# Side-chain changes in an antibody Fv against a RelE/ParE family toxin

The target was a RelE/ParE family toxin from a type II toxin-antitoxin system of Bacteroidota, or possibly one domain of that protein. Its site was largely helical and mixed hydrophobic side chains with acidic and basic ones.

Target sequence: MALNIEWTSEAEEQLDNIIKYLEANFTDKEIRDFFSKLETGIEIISRKPLQQKRSTRKTETHEYQVSPQTTLFYSFDNTTATILVLWSNRMNPDKLK

The binder was an antibody Fv, comprising the variable domains of a heavy chain (HC) and a light chain (LC).

Starting design: VH: QVQLLESGAELARPGASVKLSCKASGYTFTSYTMQWVRQRPGQGLEWIGAILSDPSGTRYSQKFKGKATLTADTSSSTASMQLSSLASEDSAVYYCARMSFSKDYWGQGTSVTVSS VL: DIQMTQSPSSLSASLGGKVTITCKANQDINNFLAWYQHKPGKGPRLLIYYTSNLKSGISSRFSGSGSGRDYSFSISNLEPEDAATYYCLQRLIYPRTFGGGTKLEIK

Folding the sequences together gives this model.
Amino acid sequence: MALNIEWTSEAEEQLDNIIKYLEANFTDKEIRDFFSKLETGIEIISRKPLQQKRSTRKTETHEYQVSPQTTLFYSFDNTTATILVLWSNRMNPDKLK
Amino acid sequence: QVQLLESGAELARPGASVKLSCKASGYTFTSYTMQWVRQRPGQGLEWIGAILSDPSGTRYSQKFKGKATLTADTSSSTASMQLSSLASEDSAVYYCARMSFSKDYWGQGTSVTVSS
Amino acid sequence: DIQMTQSPSSLSASLGGKVTITCKANQDINNFLAWYQHKPGKGPRLLIYYTSNLKSGISSRFSGSGSGRDYSFSISNLEPEDAATYYCLQRLIYPRTFGGGTKLEIK
Repeated sequence: MALNIEWTSEAEEQLDNIIKYLEANFTDKEIRDFFSKLETGIEIISRKPLQQKRSTRKTETHEYQVSPQTTLFYSFDNTTATILVLWSNRMNPDKLK
Repeated sequence: QVQLLESGAELARPGASVKLSCKASGYTFTSYTMQWVRQRPGQGLEWIGAILSDPSGTRYSQKFKGKATLTADTSSSTASMQLSSLASEDSAVYYCARMSFSKDYWGQGTSVTVSS
Repeated sequence: DIQMTQSPSSLSASLGGKVTITCKANQDINNFLAWYQHKPGKGPRLLIYYTSNLKSGISSRFSGSGSGRDYSFSISNLEPEDAATYYCLQRLIYPRTFGGGTKLEIK
């Protein structure tokens, strides 16, 4: 049974920032590719939330690589997976140079 | 406690222009787009356009290109829409909205009435 | 631009019943589909985002589903306050586009 998906306010803002960046700099194709990969990641998380154990188990924080540039961090319980952070290298100028 | 406060009702003659404003508070104005939607009497919601904090980020529905002009004043946290060459079909309630992934914030609506 | 076709344009239903409304996009919108309730004299109210996610504070009587181009919205256990006009909105790309709306009357 798939878990319910919830988003923290921080993760929502980070997604909004990624969307703004994509809309300003890329075509519809790249935007669709990003959301397709995000959809895939959310589906995997909702059905198989255990992708890898982390050494700090009491935090129960897991990660999923959405794309080479974007990593999704989440936690979960028996009913709900919570998207905690969406981190993107695309918005880090130091990585571009 | 995000709030969007729209300007007051407008009564205008055909061919005139009006400028509607939407003052934002409770968040960092330059971090989010402001979107504009209208509803004509007896009709559905129509998306008009959006303005990012960067002027290059302004987007319009094709129907409203040339009709609506979106601007933003970051010093006053105010988004504005100018409607030009008003006609009777521009009579509507106009909303500003900040649309996030899981949350929306909407102004109370501004009524524009165009009559001869 | 993405065109959203919403059906039906109006419907009537009885208290305690269930209704289903559909939206079809002319291209894939990758689940970036929201559902709104709109009542006269008030601003639109977000009910569901990302196809099936219930906005905080919204009753679980509202539900959404779909993928690709085809999306559905349902209200179960209809109550008098559910009388409103309902809209889908694609939120994938600009320009954003609303469906034509569905006016729901409760008998």

Residues are numbered sequentially along each chain, and those without an HC or LC label belong to the target. All structures and binding outcomes were computational predictions, not measurements. In each round, a change was made to the baseline, the best design up to that point, and judged against it.

## Round 1: LC N31K

LC N31K, in CDR-L1, was predicted to yield a much tighter binder. LC Asn31 had touched Glu39 and hydrogen-bonded to it, whereas the lysine simply lay against it. A positive charge may have suited this acidic neighbor, but no salt bridge was modelled, and the contacts did not explain so large a gain. The variant became the baseline.

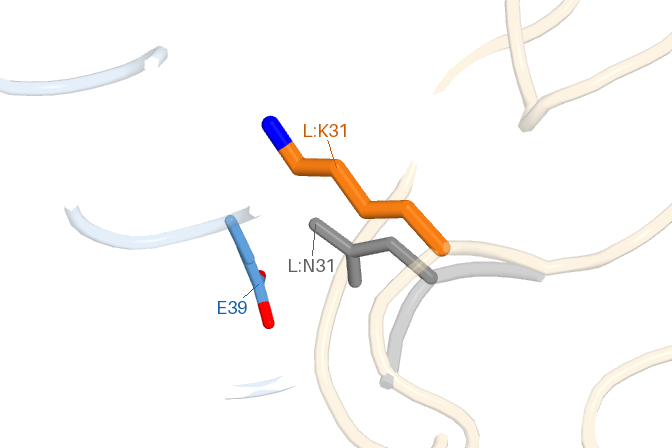
LC N31K beside Glu39, with the old side chain in gray, the new one in orange and the target's residues in blue. Each close-up shows one of several predicted models, with close polar atoms joined by dashes; the text goes by what most predictions agree on, which may be fewer bonds.

## Round 2: LC Y94L

Once LC Y94L was made in CDR-L3, the binder was expected to grip the target more loosely than the baseline. The tyrosine had rested against Glu23 and hydrogen-bonded to it; leucine kept the contact but could not form the bond. Elsewhere, HC Leu52 reached Glu23, and HC Ser102 no longer nestled against Glu12. Losing the ring and its hydroxyl was a plausible cause, and the change was discarded.

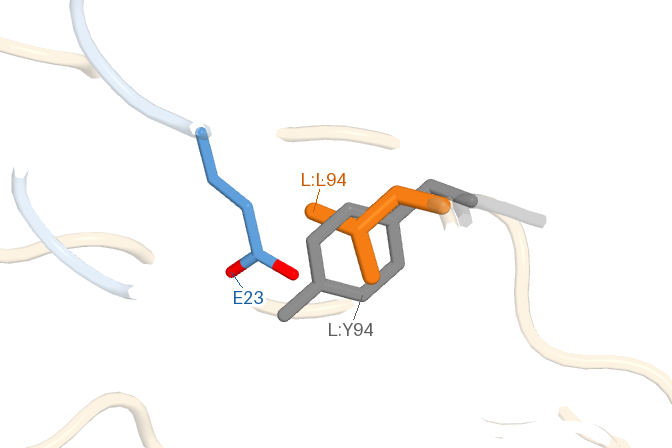
LC Y94L and the target's Glu23.

## Round 3: LC Y94K

Modeling suggested that, upon LC Y94K, the binder lost much of its affinity. Lysine replaced the tyrosine's contacts with a salt bridge to Glu23, while HC Arg59 gained a salt bridge to Asp28 and LC Ile93 lost contact with that aspartate. Since both leucine and lysine fell short, the position seemed to favor tyrosine's broad ring over an aliphatic chain or a complementary charge. LC Tyr94 stayed.

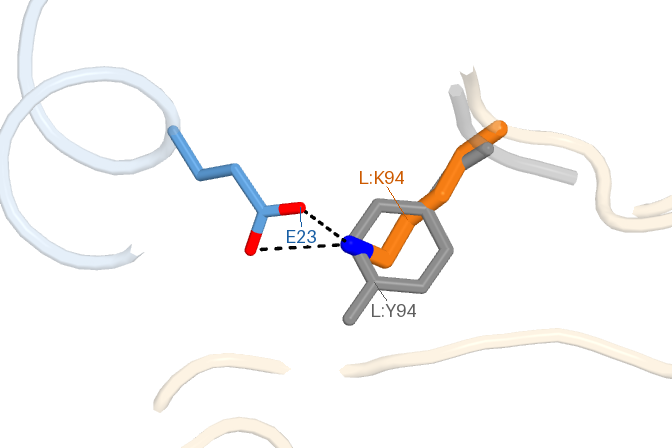
LC Y94K shown with Glu23.

## Round 4: LC R96E

In the LC R96E variant, the predicted hold on the target was far weaker. The arginine, in CDR-L3, had formed a salt bridge with Glu23. With glutamate, the binder could not be placed reliably, so its contacts were unknown. Replacing an attractive charge pair with a repulsive one was the likely cause, and the change was rejected.

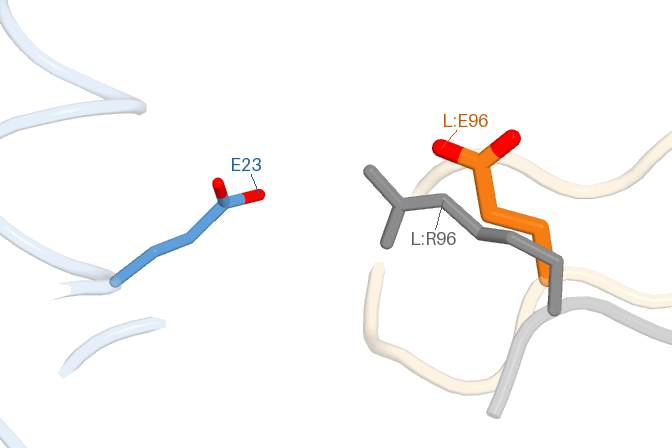
LC R96E and the target's Glu23.

## Round 5: LC N30F

LC N30F, applied to CDR-L1, yielded a tighter binder in the model. The asparagine had hydrogen-bonded to Glu39, whereas the phenylalanine spread across Arg32, Phe35 and Ser36. LC Phe32 also came into contact with Ile19, although Arg32 lost its hydrogen bond to the LC Asp28 backbone and its contact with LC Leu92. Covering this helical surface with an aromatic ring apparently outweighed those losses, and the change was carried forward.

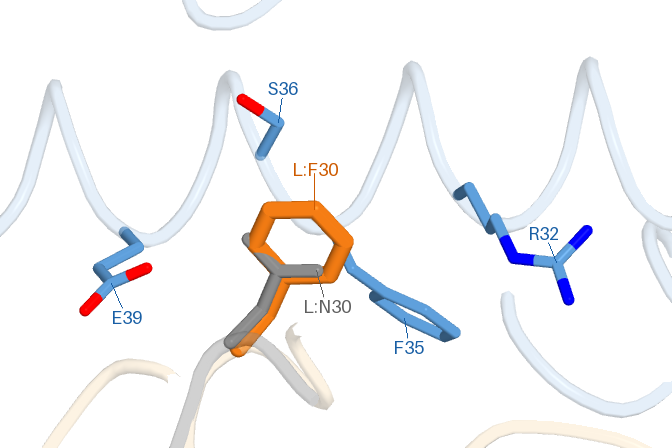
LC N30F among Arg32, Phe35, Ser36 and Glu39.

## Round 6: HC S31N

With HC S31N made in CDR-H1, the binder was predicted to grip about as tightly as the baseline. Both residues hydrogen-bonded to Lys20 through their backbone, which probably explained why the side chain mattered little. The neighboring HC Tyr32 lost its contact with Lys20 at no evident cost. The baseline kept serine.

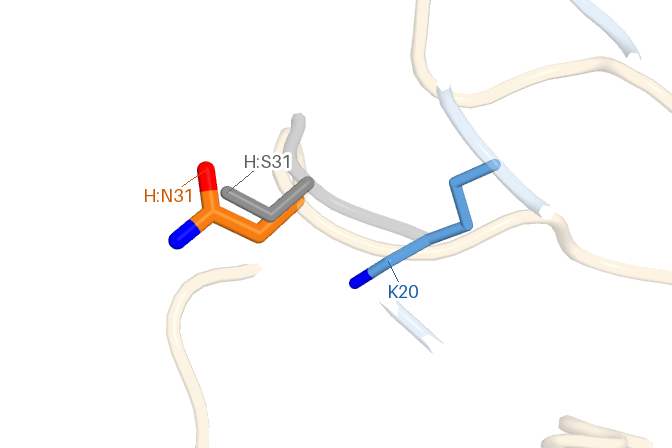
HC S31N beside Lys20.

## Round 7: LC F30Y

Modeling indicated that the binder retained its affinity upon LC F30Y. Tyrosine covered Arg32, Phe35 and Ser36 just as phenylalanine had, and its hydroxyl added no hydrogen bond to the target. The shared ring appeared to be what counted, and phenylalanine remained.

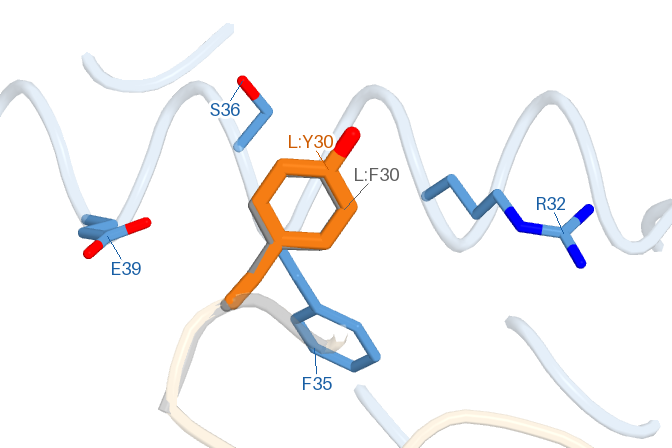
LC F30Y with Arg32, Phe35, Ser36 and Glu39.

## Round 8: HC F101M

In the HC F101M variant, the computed hold on the target was much weaker. This CDR-H3 phenylalanine had lain against Glu12, Leu15, Asp16 and Ile19. Methionine preserved the backbone hydrogen bond to Asp16, but its side chain reached only Leu15. CDR-L1 was affected too: LC Phe30 traded Arg32 for Glu39, LC Lys31 left Glu39, and LC Phe32 left Ile19. A slender, flexible chain seemed unable to fill the space that the ring had occupied, despite being hydrophobic. The change was dropped.

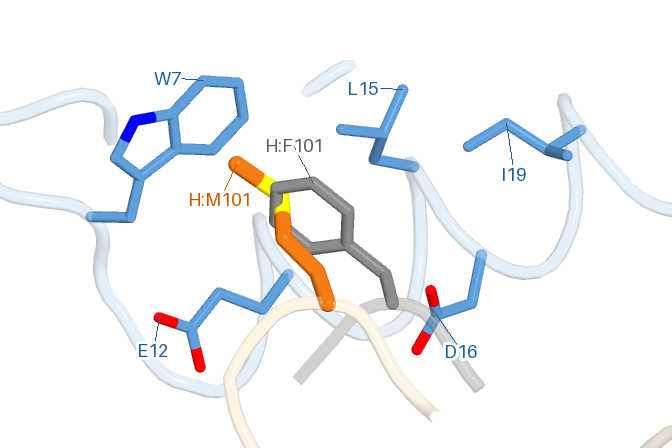
HC F101M among Trp7, Glu12, Leu15, Asp16 and Ile19.

## Round 9: LC R96D

LC R96D was predicted to yield a far looser binder. Aspartate could not maintain the arginine's salt bridge to Glu23, and the model again found no trustworthy placement for the binder. Both acids had now fared alike, which suggested that negative charge was unwelcome here at either length. LC Arg96 was retained.

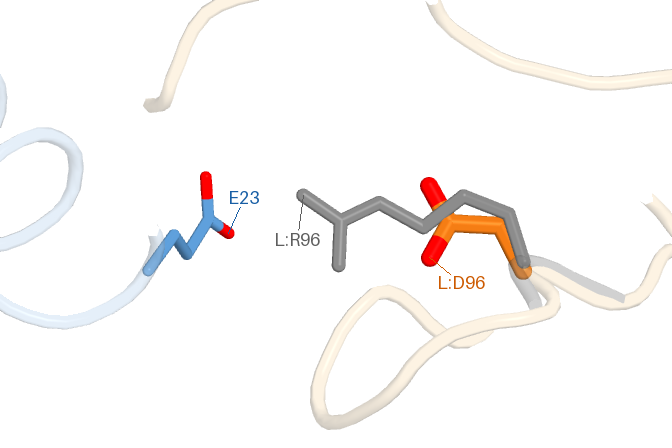
LC R96D near Glu23, with the variant laid onto the earlier design's pose.

## Round 10: LC F32V

Once LC F32V was made in CDR-L1, the binder was expected to grip more tightly than the baseline. The phenylalanine had touched Ile19 and Phe35, while valine touched only Phe35. The contacts alone did not explain the gain, though a smaller residue may have eased crowding near the rings of Phe35 and LC Phe30. This variant became the new baseline.

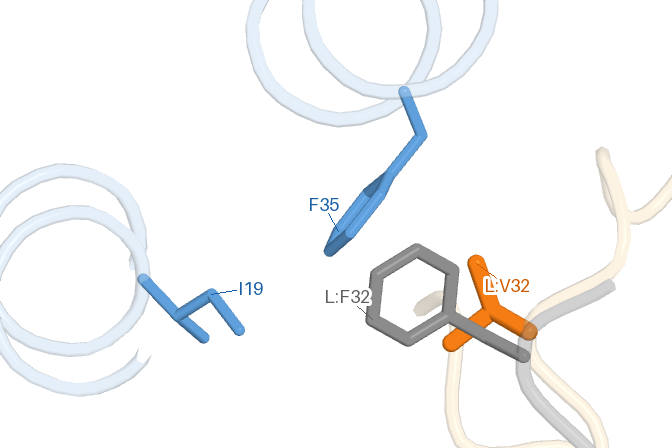
LC F32V with Ile19 and Phe35.

## Round 11: LC V32S

Modeling suggested that, upon LC V32S, the binder kept its affinity. Serine only grazed Phe35, against which valine had rested, and HC Leu52 gained a contact with Glu23. That a small polar residue served as well as valine supported the idea that shedding bulk mattered more than hydrophobic contact at this position. Valine stayed in the baseline.

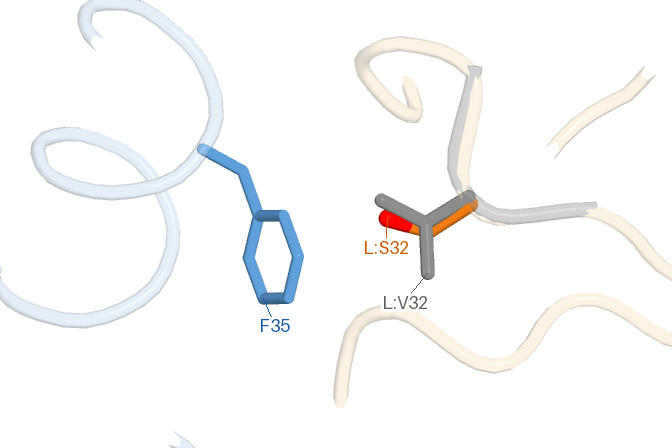
LC V32S beside Phe35.

## Round 12: LC Q27L

In the LC Q27L variant, the predicted hold was essentially unchanged. The CDR-L1 glutamine had hydrogen-bonded to Arg32, which leucine scarcely reached. The bond evidently contributed little, perhaps because water could substitute for it. The change was not adopted.

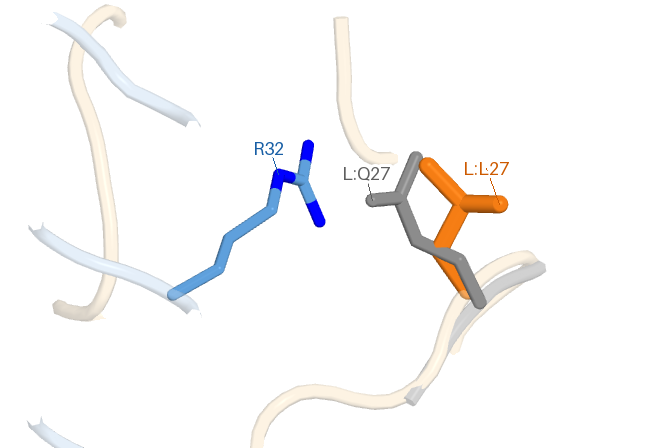
LC Q27L and the target's Arg32.

## Round 13: HC S102G

HC S102G, applied to CDR-H3, yielded a binder computed to be equivalent to the baseline. Serine had sat against Glu12 and hydrogen-bonded to it, while glycine made only marginal contact. This side chain therefore seemed dispensable, unlike the adjacent ring of HC Phe101. The baseline kept serine.

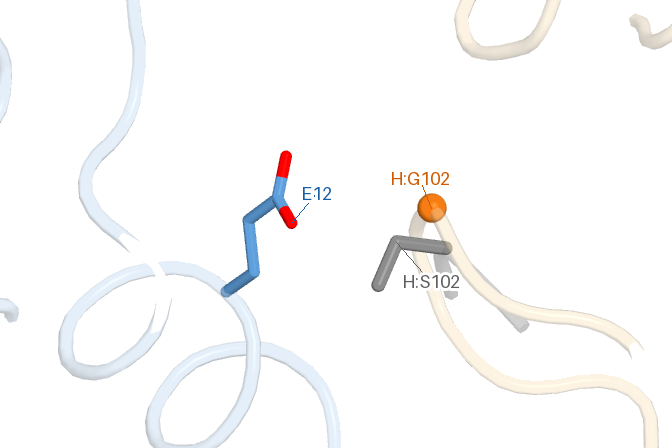
HC S102G beside Glu12.

## Round 14: LC K31N

After LC K31N restored the starting residue, the binder was expected to grip about as tightly as the baseline. Lysine had leaned against Glu39, whereas asparagine now only brushed it, without its original hydrogen bonds. The large predicted gain of round 1 was thus not undone. Lysine's advantage may have depended on its neighbors, LC positions 30 and 32, both of which had since changed. Lysine was kept.

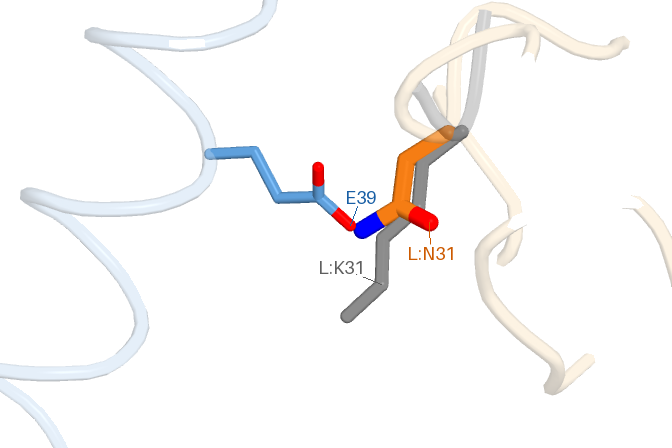
LC K31N beside Glu39.

## Round 15: HC S100P

Modeling indicated that affinity was preserved upon HC S100P. Serine and proline alike made only glancing contact with Asp16. Proline restricts the backbone, but CDR-H3 apparently accommodated it without benefit or penalty. The change was not carried forward.

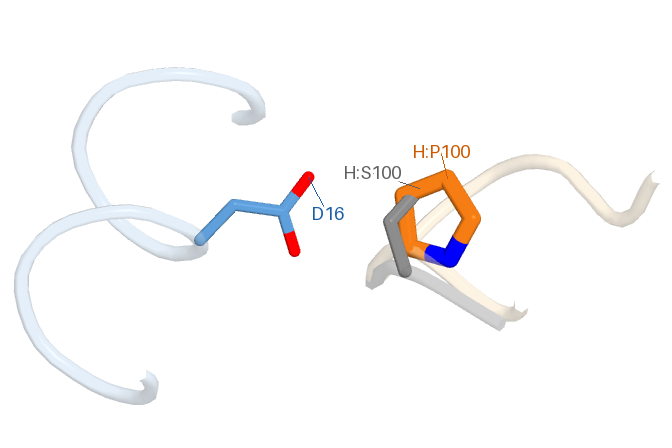
HC S100P near Asp16.

## Round 16: LC F30Y

In the LC F30Y variant, now built with valine at LC position 32, the modelled hold was again about the same. Either ring lay across Arg32, Phe35 and Ser36, so the hydroxyl seemed to offer nothing in this setting either. The baseline stood.

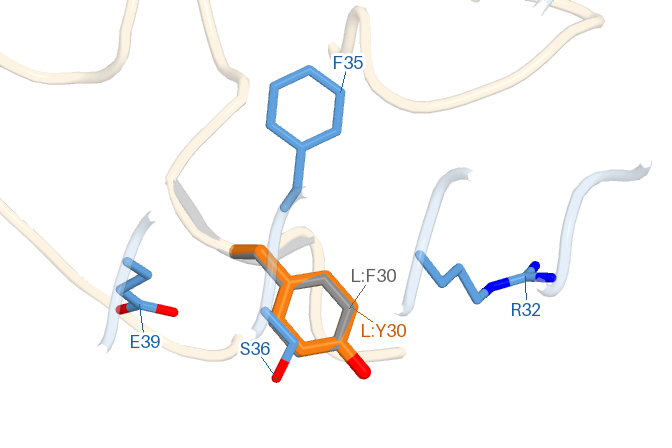
LC F30Y shown against Arg32, Phe35, Ser36 and Glu39.

## The resulting design

The best design carried LC N30F, N31K and F32V, all in CDR-L1. It was predicted to bind far better than the starting design, and its interface was modelled with confidence.

Final design: VH: QVQLLESGAELARPGASVKLSCKASGYTFTSYTMQWVRQRPGQGLEWIGAILSDPSGTRYSQKFKGKATLTADTSSSTASMQLSSLASEDSAVYYCARMSFSKDYWGQGTSVTVSS VL: DIQMTQSPSSLSASLGGKVTITCKANQDIFKVLAWYQHKPGKGPRLLIYYTSNLKSGISSRFSGSGSGRDYSFSISNLEPEDAATYYCLQRLIYPRTFGGGTKLEIK

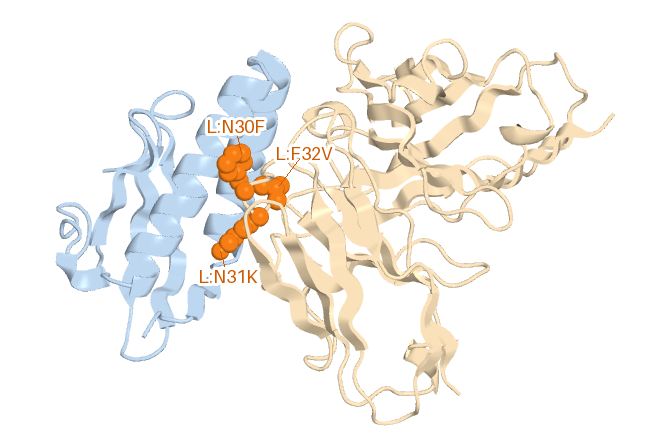
The whole final complex, with the target in pale blue, the binder in pale orange and the side chains that differ from the start as orange spheres.

## What the target wants from a binder

The predictions favored aromatic rings on the helical surface: phenylalanine at HC position 101, against Glu12, Leu15, Asp16 and Ile19, and phenylalanine or tyrosine at LC position 30, across Arg32, Phe35 and Ser36. At Glu23, they favored arginine at LC position 96 for a salt bridge, accompanied by tyrosine at LC position 94. LC position 32, beside Phe35, was best kept small, as valine or serine. Lysine at LC position 31 helped in the starting loop, but asparagine served equally once its neighbors had changed.

LC position 27 and HC positions 31, 100 and 102 tolerated the substitutions tried, even where a hydrogen bond was lost. The predictions argued against an acid at LC position 96, leucine or lysine at LC position 94, methionine at HC position 101, and a bulky phenylalanine at LC position 32 when LC position 30 already carried a ring.